# Antibody variants against a muconolactone isomerase domain-containing protein

The target is a muconolactone isomerase domain-containing protein from Alphaproteobacteria.

Target sequence: MQFFALLVRNTEKFTDADFAPLLPGEAEQRRTLYAEGAVRQVWNRGDIPGSGMMFEAGSDADVRSHLATLPLVKAGMMDIAAVVPLQPYPGFGPKR

Starting antibody Fv, numbered sequentially along each chain: VH: QVQLQESGPGLVKPSETLSLTCTVSGFSVSLPWWHWVRQAPGKGLEWLGVILVKGRTTYNTPFTSRLTISVDTSKNQFSLKLSSVTAADTAVYYCARIDGAFNVHWGQGTLVTVSS VL: EIVLTQSPDFQSVTPKEKVTITCRASQRIHRQLHWYQQKPDQSPKLLIKHASTLESGIPSRFSGSGSGTDFTLTINSLEAEDAATYYCQQDVGVKLTFGQGTKLEIK

Predicted complex (target, then binder):
């Protein structure tokens, strides 16, 4: 089952200098989630500082538990704005 | 190489404040992930709390009203204060760094006895 | 709060035997489960991180397995120096928890 997670950096409380020391560990944990098949795609947001992440998981709670392992989420430096369950778009239909 | 060493009084009177310092070498205490863990005699390990960037702290729930963890960057130290202690707070206290990639360094531990 | 329950609490074992210690989490913790060894009057020593990754300098007779809620530490051919207390520990979120410990003694 697929979920889209939307994350926002807490830039009201933290500067780029505050984020910098956590970024290597953040990248390492994101790589782990990808290698384990929990995360399928990761994007940097183009509108505000943050991330979009596509999850393969069993439930909303499972996705949020994966997100809780991220160093920036643990530190309160990244907030979970949304976790949205997705279903296949039916409008394209089978080709035959 | 990273080293952590606990220091402080080994004896504290009931109702007073237990105060310990962890001196860090080989690593800057301005980085996050500084933990305190304790172990009562004959008992298991108990996590007390962590201090992260900009002094953000998270404490184990039973200790939220009594525990303060802080950092002194000028001395490269972080510290523990536990108020209103009782005999139940007698333990070996460890400082540790446990980062987001699970790189782990432990101090040697220091016994603190709470006794009249 | 995430509770970790180890089994057994205590085990007396013969050298060269295989030893299995289990750790069960009260909720899903994925692979965020780590194993420590602690000898009397010593700090905990990390053996295995992230369920199955052997820490540098740890003998290959130690191994870990599991994910989700059920985890196992295995000592494949026990040596006398392995007499110690073993703890599991989780770090899914920012709050850490430890199992109650498993004490191994050598016969």
């Amino acid at each position: 089952m697929q979920f889209f997670a939307l994350l926002v950096r807490n830039t009201e409380k933290f500067t780029d200098a505050d984020f910098a020391p956590l970024l290597p560990g953040e990248a390492e944990q994101r790589r782990t989630l990808y290698a384990e098949g929990a995360v399928r795609q990761v994007w940097n947001r183009g509108d505000i500082p943050g991330s979009g992440m596509m999850f393969e998981a069993g439930s909303d709670a499972d996705v949020r538990s994966h997100l809780a392992t991220l160093p920036l989420v643990k530190a309160g430096m990244m907030d979970i704005a949304a976790v949205v369950p997705l279903q296949p778009y039916p409008g394209f239909g089978p080709k035959r | 190489q990273v080293q952590l060493q606990e220091s402080g009084p080994g004896l504290v009177k009931p109702s007073e404040t237990l105060s310990l310092t962890c001196t860090v070498s080989g690593f800057s205490v301005s980085l996050p992930w500084w933990h305190w863990v304790r172990q009562a005699p004959g008992k298991g390990l108990e996590w007390l709390g962590v201090i992260l960037v900009k002094g953000r702290t998270t404490y184990n729930t039973p200790f939220t009203s009594r525990l303060t963890i802080s950092v002194d960057t000028s001395k490269n130290q972080f510290s523990l204060k536990l108020s209103s202690v009782t005999a139940a707070d007698t333990a070996v206290y460890y400082c540790a760094r446990i980062d987001g990639a699970f790189n782990v360094h432990w101090g040697q531990g220091t016994l603190v006895t709470v006794s009249s | 709060e995430i509770v970790l329950t180890q089994s057994p609490d205590f085990q007396s074992v013969t050298p060269k035997e295989k030893v299995t210690i289990t750790c069960r989490a009260s909720q899903r913790i994925h692979r965020q489960l780590h194993w420590y060894q602690q000898k009397p009057d010593q700090s905990p020593k990390l053996l295995i991180k992230h369920a199955s990754t052997l820490e540098s300098g740890i003998p290959s007779r130690f191994s870990g397995s599991g994910s989700g809620t059920d985890f196992t530490l295995t000592i494949n051919s026990l040596e006398a120096e392995d007499a110690a207390t073993y703890y599991c520990q989780q770090d899914v979120g920012v709050k850490l928890t430890f199992g109650q410990g498993t004490k191994l003694e050598i016969k």

All structures and binding effects here are computational predictions, not experimental measurements.

## CDR-H2 and the VL loops

Does mutating VH Val53 to Ile and VL Gly93 to Ser make a stronger binder? No, the variant is predicted to be weaker. In the parent sequence, VH Val53 rests against the target's Phe14 and Met77, while VL Gly93 only grazes the target's Ala68 and Lys74. The variant has no reliable modelled pose, and neither mutation can be blamed alone.

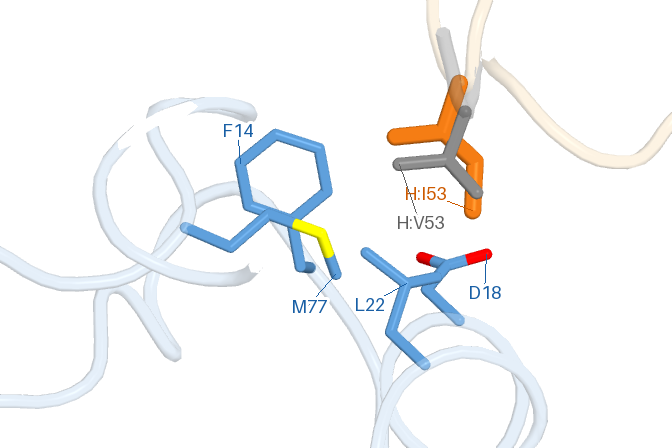
VH Val53 to Ile, with the old side chain in gray, the new one in orange, and target Phe14, Asp18, Leu22 and Met77 in blue. Here and below, any dashes link polar atoms that lie close in one sampled model; the description keeps to bonds found in a majority of the models.

What should we expect from VL Arg28 to Pro together with VL His30 to Ile? Binding is likely impaired. VL Arg28 forms a salt bridge with target Asp62, and VL His30 hydrogen-bonds to target Ser65 while touching the neighbouring His66. The variant's placement is uncertain, but neither new side chain can supply those polar interactions, which may explain the loss.

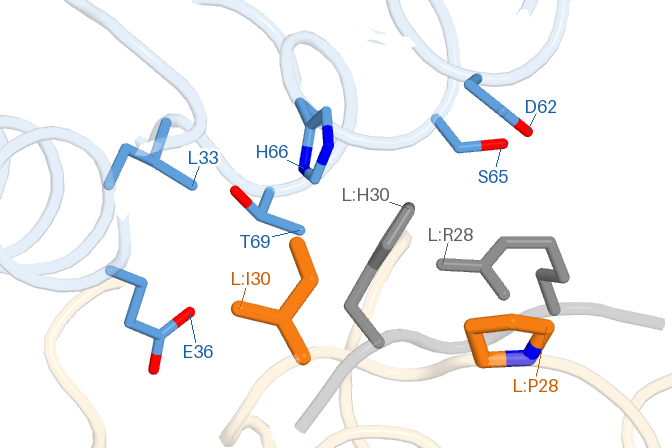
VL Arg28 to Pro and VL His30 to Ile, with target residues including Asp62, Ser65 and His66.

Does predicted binding drop on mutating VL Gly93 to Tyr? No, it climbs, and this variant becomes the parent sequence. Where glycine hardly reached the target, tyrosine lies against its Ser65 and Ala68. Elsewhere, VH Lys54 gains a hydrogen bond to the backbone of target Lys13, while VH Trp33 loses touch with target Leu22 and VL Val92 loses its backbone hydrogen bond with target Thr69. The surface covered by the ring plausibly helps outweigh those losses.

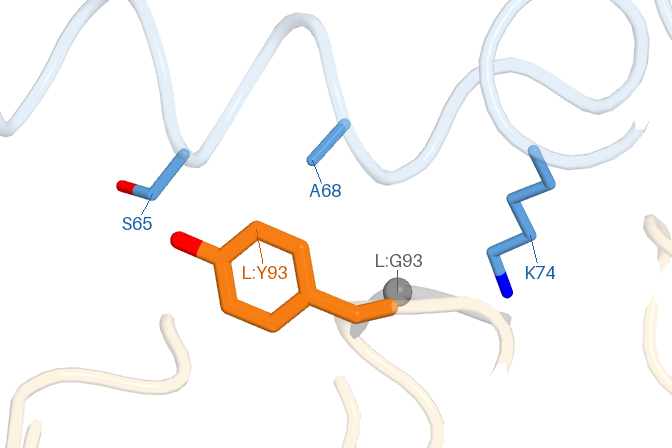
VL Gly93 to Tyr beside target Ser65, Ala68 and Lys74.

## Around target Thr69 and Lys74

How does VH Gly100 to Pro, paired with VL Ile29 to Val, affect affinity? The pair is predicted to enhance it, and both mutations carry forward. VH Gly100 only brushes target Thr69 and Pro71, whereas proline settles against target Pro71 and Lys74 and may also stiffen CDR-H3. VL position 29 makes no lasting target contact with either side chain, so proline is the likelier contributor, though no variant isolates it.

Other contacts shift too. VH Trp33 picks up target Ala75, and VH Val53 picks up target Leu22. Target Lys74 gains a hydrogen bond with the VL Val92 backbone but loses its salt bridge to VL Asp91.

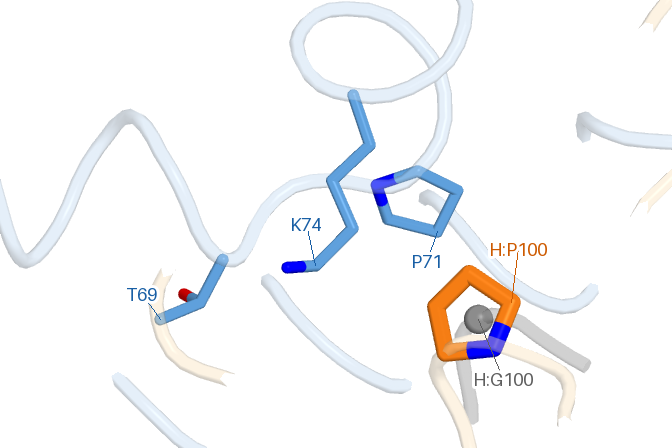
VH Gly100 to Pro beside target Thr69, Pro71 and Lys74.

Is VL Asp91 to Tyr positive, negative or null for affinity? Strongly negative, by prediction. In the parent sequence, this aspartate hydrogen-bonds to target Lys74 through its backbone. No dependable pose emerges for the variant, but a bulky ring might disturb the loop shape that presents that backbone.

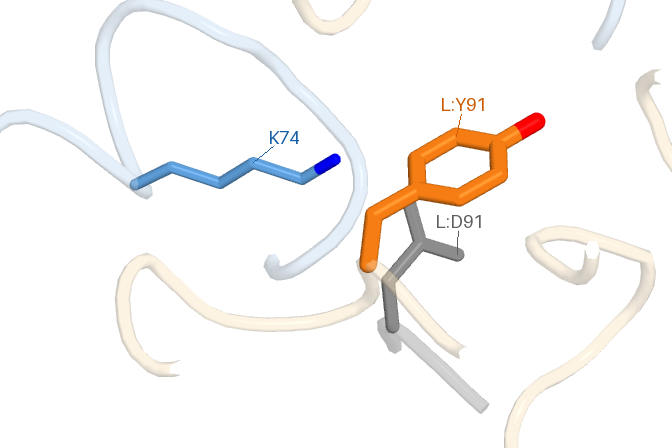
VL Asp91 to Tyr, shown with target Lys74.

Is the VL Gln32 to Leu variant a stronger binder? No, it is predicted to be far weaker. The glutamine sits against target Thr69, and the variant cannot be placed with confidence. Leucine has similar bulk but no amide, which suggests that polarity or exact shape matters here.

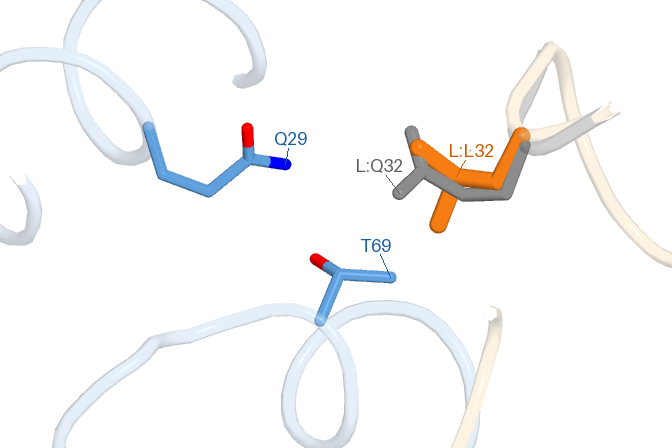
VL Gln32 to Leu, overlaid on the parent's pose, with target Gln29 and Thr69.

What is the expected outcome of VL Asp91 to Asn? Binding is likely much impaired relative to the parent sequence. Asparagine keeps roughly the same size and removes the charge, yet yields no trustworthy pose. Since the parent's hydrogen bond to target Lys74 uses the backbone, the contacts do not explain this sensitivity.

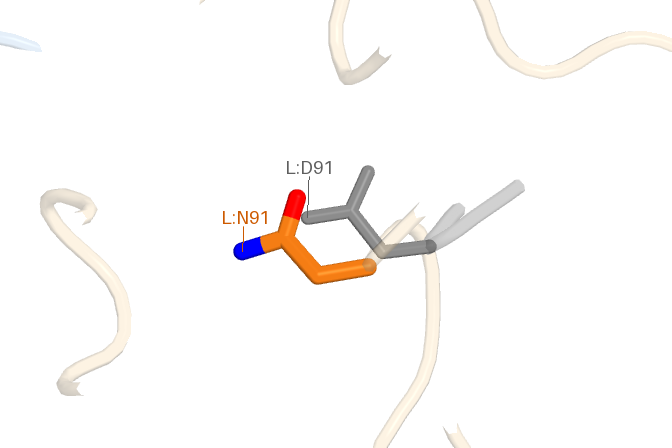
VL Asp91 to Asn, with no target residue near enough to draw.

## CDR-H2 and the CDR1 loops

Does binding fall with VH Arg56 to Tyr? No, it rises in the prediction, and the mutation joins the parent sequence. Arginine touches target Phe14 but holds its positive charge close to target Lys13. Tyrosine keeps the Phe14 contact with a neutral aromatic ring, so relief of charge repulsion is a reasonable explanation.

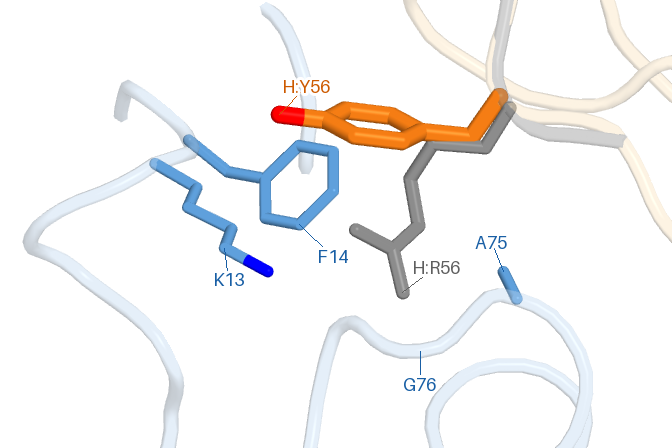
VH Arg56 to Tyr among target Lys13, Phe14, Ala75 and Gly76.

Does VH Val53 to Phe enhance affinity, reduce it or leave it alone? It reduces computed affinity. Valine nestles among target Phe14, Asp18, Leu22 and Met77, and phenylalanine keeps all but Asp18. In addition, VH Pro32 parts from target Leu22, VH Trp33 parts from target Pro71, and VH Lys54 loses its hydrogen bond to the target's Lys13 backbone. The larger ring seems to push its neighbours out of position.

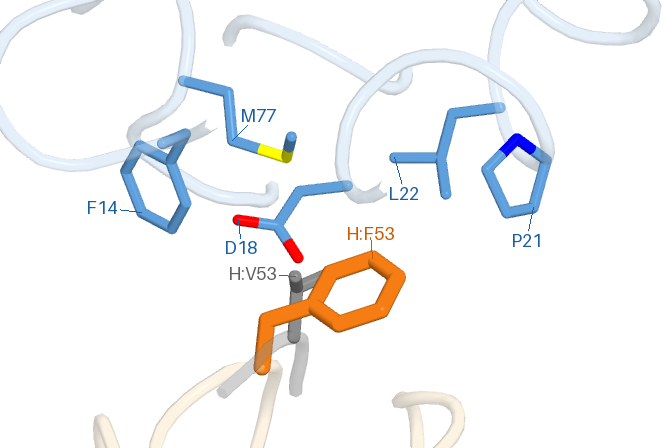
VH Val53 to Phe among target Phe14, Asp18, Pro21, Leu22 and Met77.

How does VL His30 to Phe rate for affinity? The prediction is strongly negative. Histidine lies against target Ser65 and His66 and hydrogen-bonds to the serine. Phenylalanine keeps a ring but cannot make that bond. Its pose is unresolved, though the result fits the earlier variant containing isoleucine here: this site appears to prefer a polar side chain.

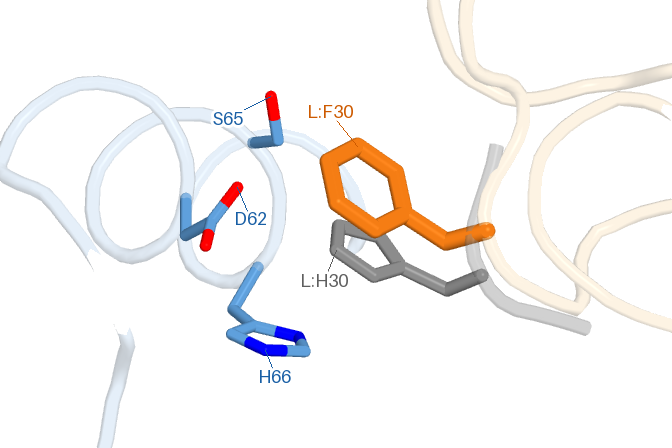
VL His30 to Phe beside target Asp62, Ser65 and His66.

Does VH Leu31 to Ile give a stronger binder? No, a far weaker one is predicted. Leucine leans on target Pro21, which isoleucine scarcely reaches. The two are isomers with similar hydrophobicity, so moving the branch closer to the backbone probably spoils the fit, although this contact alone hardly explains so large a loss.

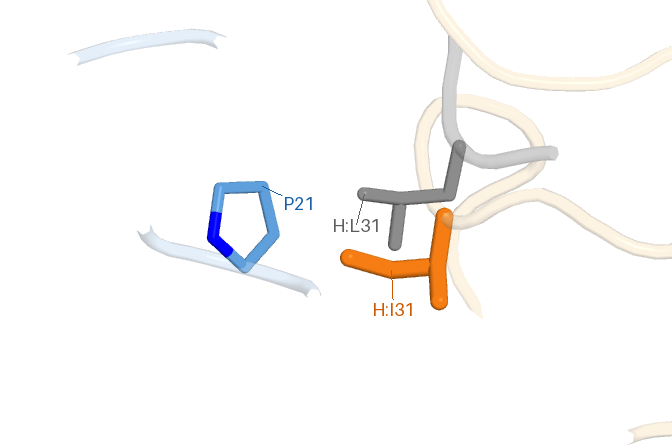
VH Leu31 to Ile next to target Pro21.

## CDR-H3 and the surrounding loops

What is expected of VH Ala101 to Leu? Binding is likely improved, and this variant becomes the parent sequence. Alanine has no consistent contact with the target, while leucine reaches Gly25, Glu28 and Gln29 on a target helix. VL His30 also gains contact with target Asp62. Glycine leaves room on a helix surface, and leucine plausibly fills it while lying along the carbon portions of the nearby polar side chains.

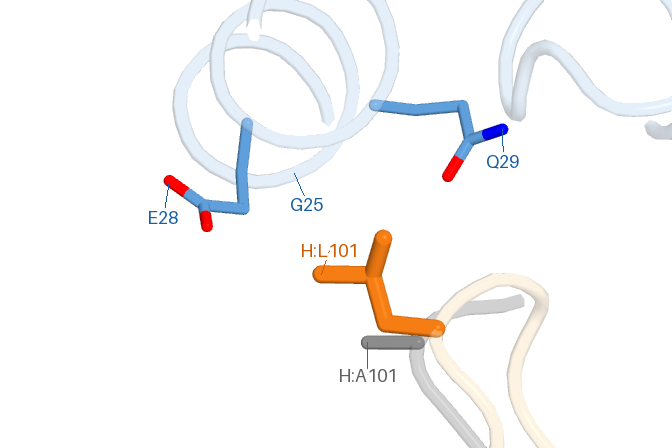
VH Ala101 to Leu beside target Gly25, Glu28 and Gln29.

Does predicted binding drop with VL Arg28 to Gly plus VL Tyr93 to Val? Yes, sharply. VL Arg28 touches target Asp62 and forms a salt bridge with it. VL Tyr93 covers target Ser65 and Ala68, and its backbone now hydrogen-bonds to target Lys74. The variant has no convincing pose; losing the charge, the ring or both could be responsible.

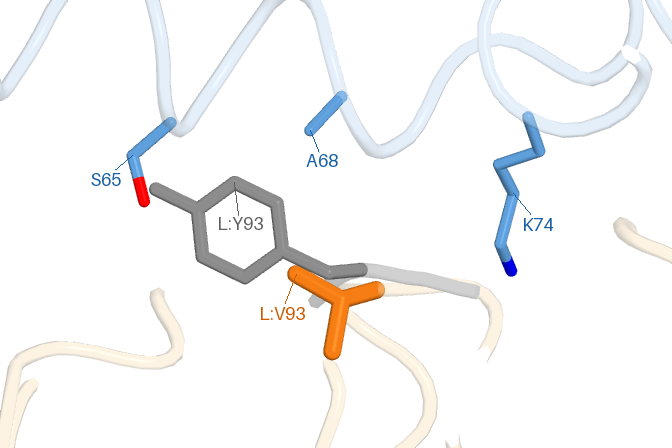
VL Tyr93 to Val beside target Ser65, Ala68 and Lys74.

Which way does affinity go with VH Val53 to Tyr and VH Pro100 to Tyr? It is predicted to be greatly reduced. In the parent sequence, the valine fits among target Phe14, Asp18, Leu22 and Met77, and the proline meets target Pro71 and Lys74. The new contacts cannot be assigned reliably. Crowding would agree with the phenylalanine result at VH position 53, but either tyrosine could contribute.

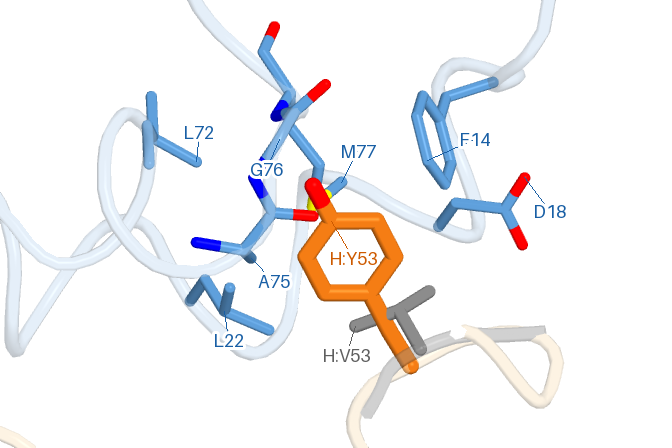
VH Val53 to Tyr, overlaid on the parent's pose, with target residues including Phe14, Asp18, Leu22 and Met77.

Is VH Leu101 to Tyr with VL Arg28 to Lys a plus or a minus for affinity? A minus, according to the prediction. Tyrosine keeps target Gly25 and reaches target Pro71, but gives up the target's Glu28 and Gln29. Lysine preserves the contact and salt bridge with target Asp62, although VL His30 no longer touches that residue. A poorer fit along the helix is a plausible cause, but the mutations are not separated.

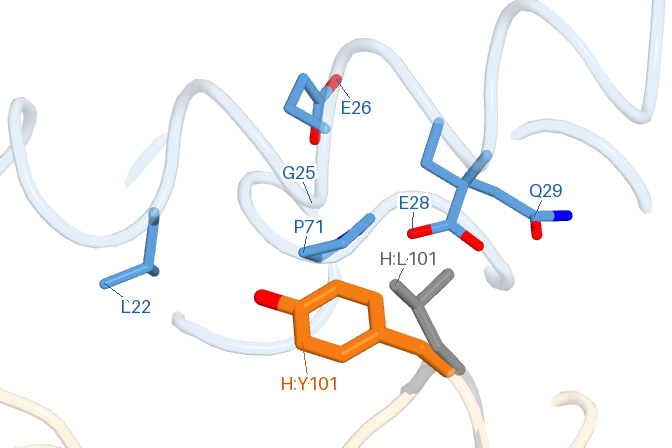
VH Leu101 to Tyr, with target residues including Gly25, Glu28, Gln29 and Pro71.

Is the VL Gln32 to Ser variant a stronger binder? No, its computed binding is far weaker. Serine is polar but may be too short to reach target Thr69 as glutamine does, and no clear pose is available to check. Taken with the leucine variant, this suggests that neither polarity nor bulk is enough by itself.

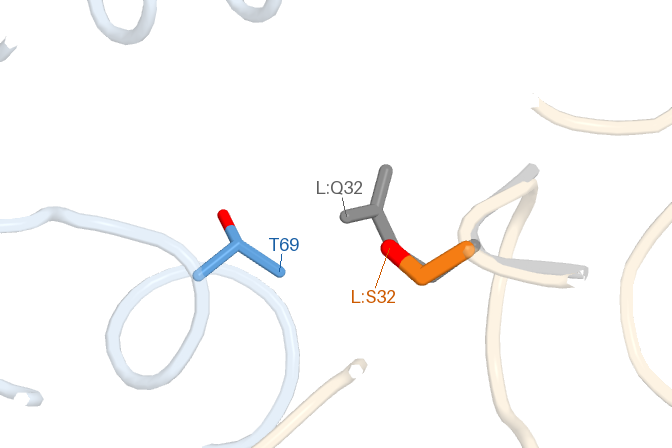
VL Gln32 to Ser, overlaid on the parent's pose, with target Thr69.

## The whole interface

The best design carries VH Arg56 to Tyr, VH Gly100 to Pro, VH Ala101 to Leu, VL Ile29 to Val and VL Gly93 to Tyr. It is predicted to bind far better than the starting Fv, and its interface is modelled with confidence.

Final sequence: VH: QVQLQESGPGLVKPSETLSLTCTVSGFSVSLPWWHWVRQAPGKGLEWLGVILVKGYTTYNTPFTSRLTISVDTSKNQFSLKLSSVTAADTAVYYCARIDPLFNVHWGQGTLVTVSS VL: EIVLTQSPDFQSVTPKEKVTITCRASQRVHRQLHWYQQKPDQSPKLLIKHASTLESGIPSRFSGSGSGTDFTLTINSLEAEDAATYYCQQDVYVKLTFGQGTKLEIK

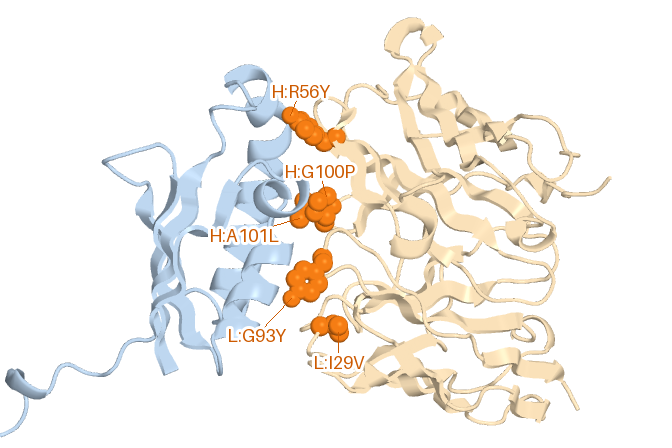
The final complex, with the target in pale blue, the binder in pale orange and side chains that differ from the start as orange spheres.

The predictions favor side chains that reach the target's helices from previously small positions: tyrosine at VL 93 against target Ser65 and Ala68, and leucine at VH 101 over target Gly25, Glu28 and Gln29. They also favor proline at VH 100 against target Pro71 and Lys74, though it arrives together with VL Val29. Near target Lys13 and Phe14, they prefer neutral tyrosine to positively charged arginine at VH 56.

For polar contacts, they favor keeping a positive charge at VL 28 for target Asp62, histidine at VL 30 for target Ser65, glutamine at VL 32 for target Thr69, and aspartate at VL 91, where the CDR-L3 backbone engages target Lys74. Salt bridges from VH Lys54 to target Asp18 and VL Arg31 to target Glu36 also support the modelled interface, as does packing by VH Trp33, but no variant tests those positions.

The changes they disfavor are aromatic bulk in place of VH Val53, altered branching at VH Leu31, and hydrophobic replacements for VL His30 or VL Gln32.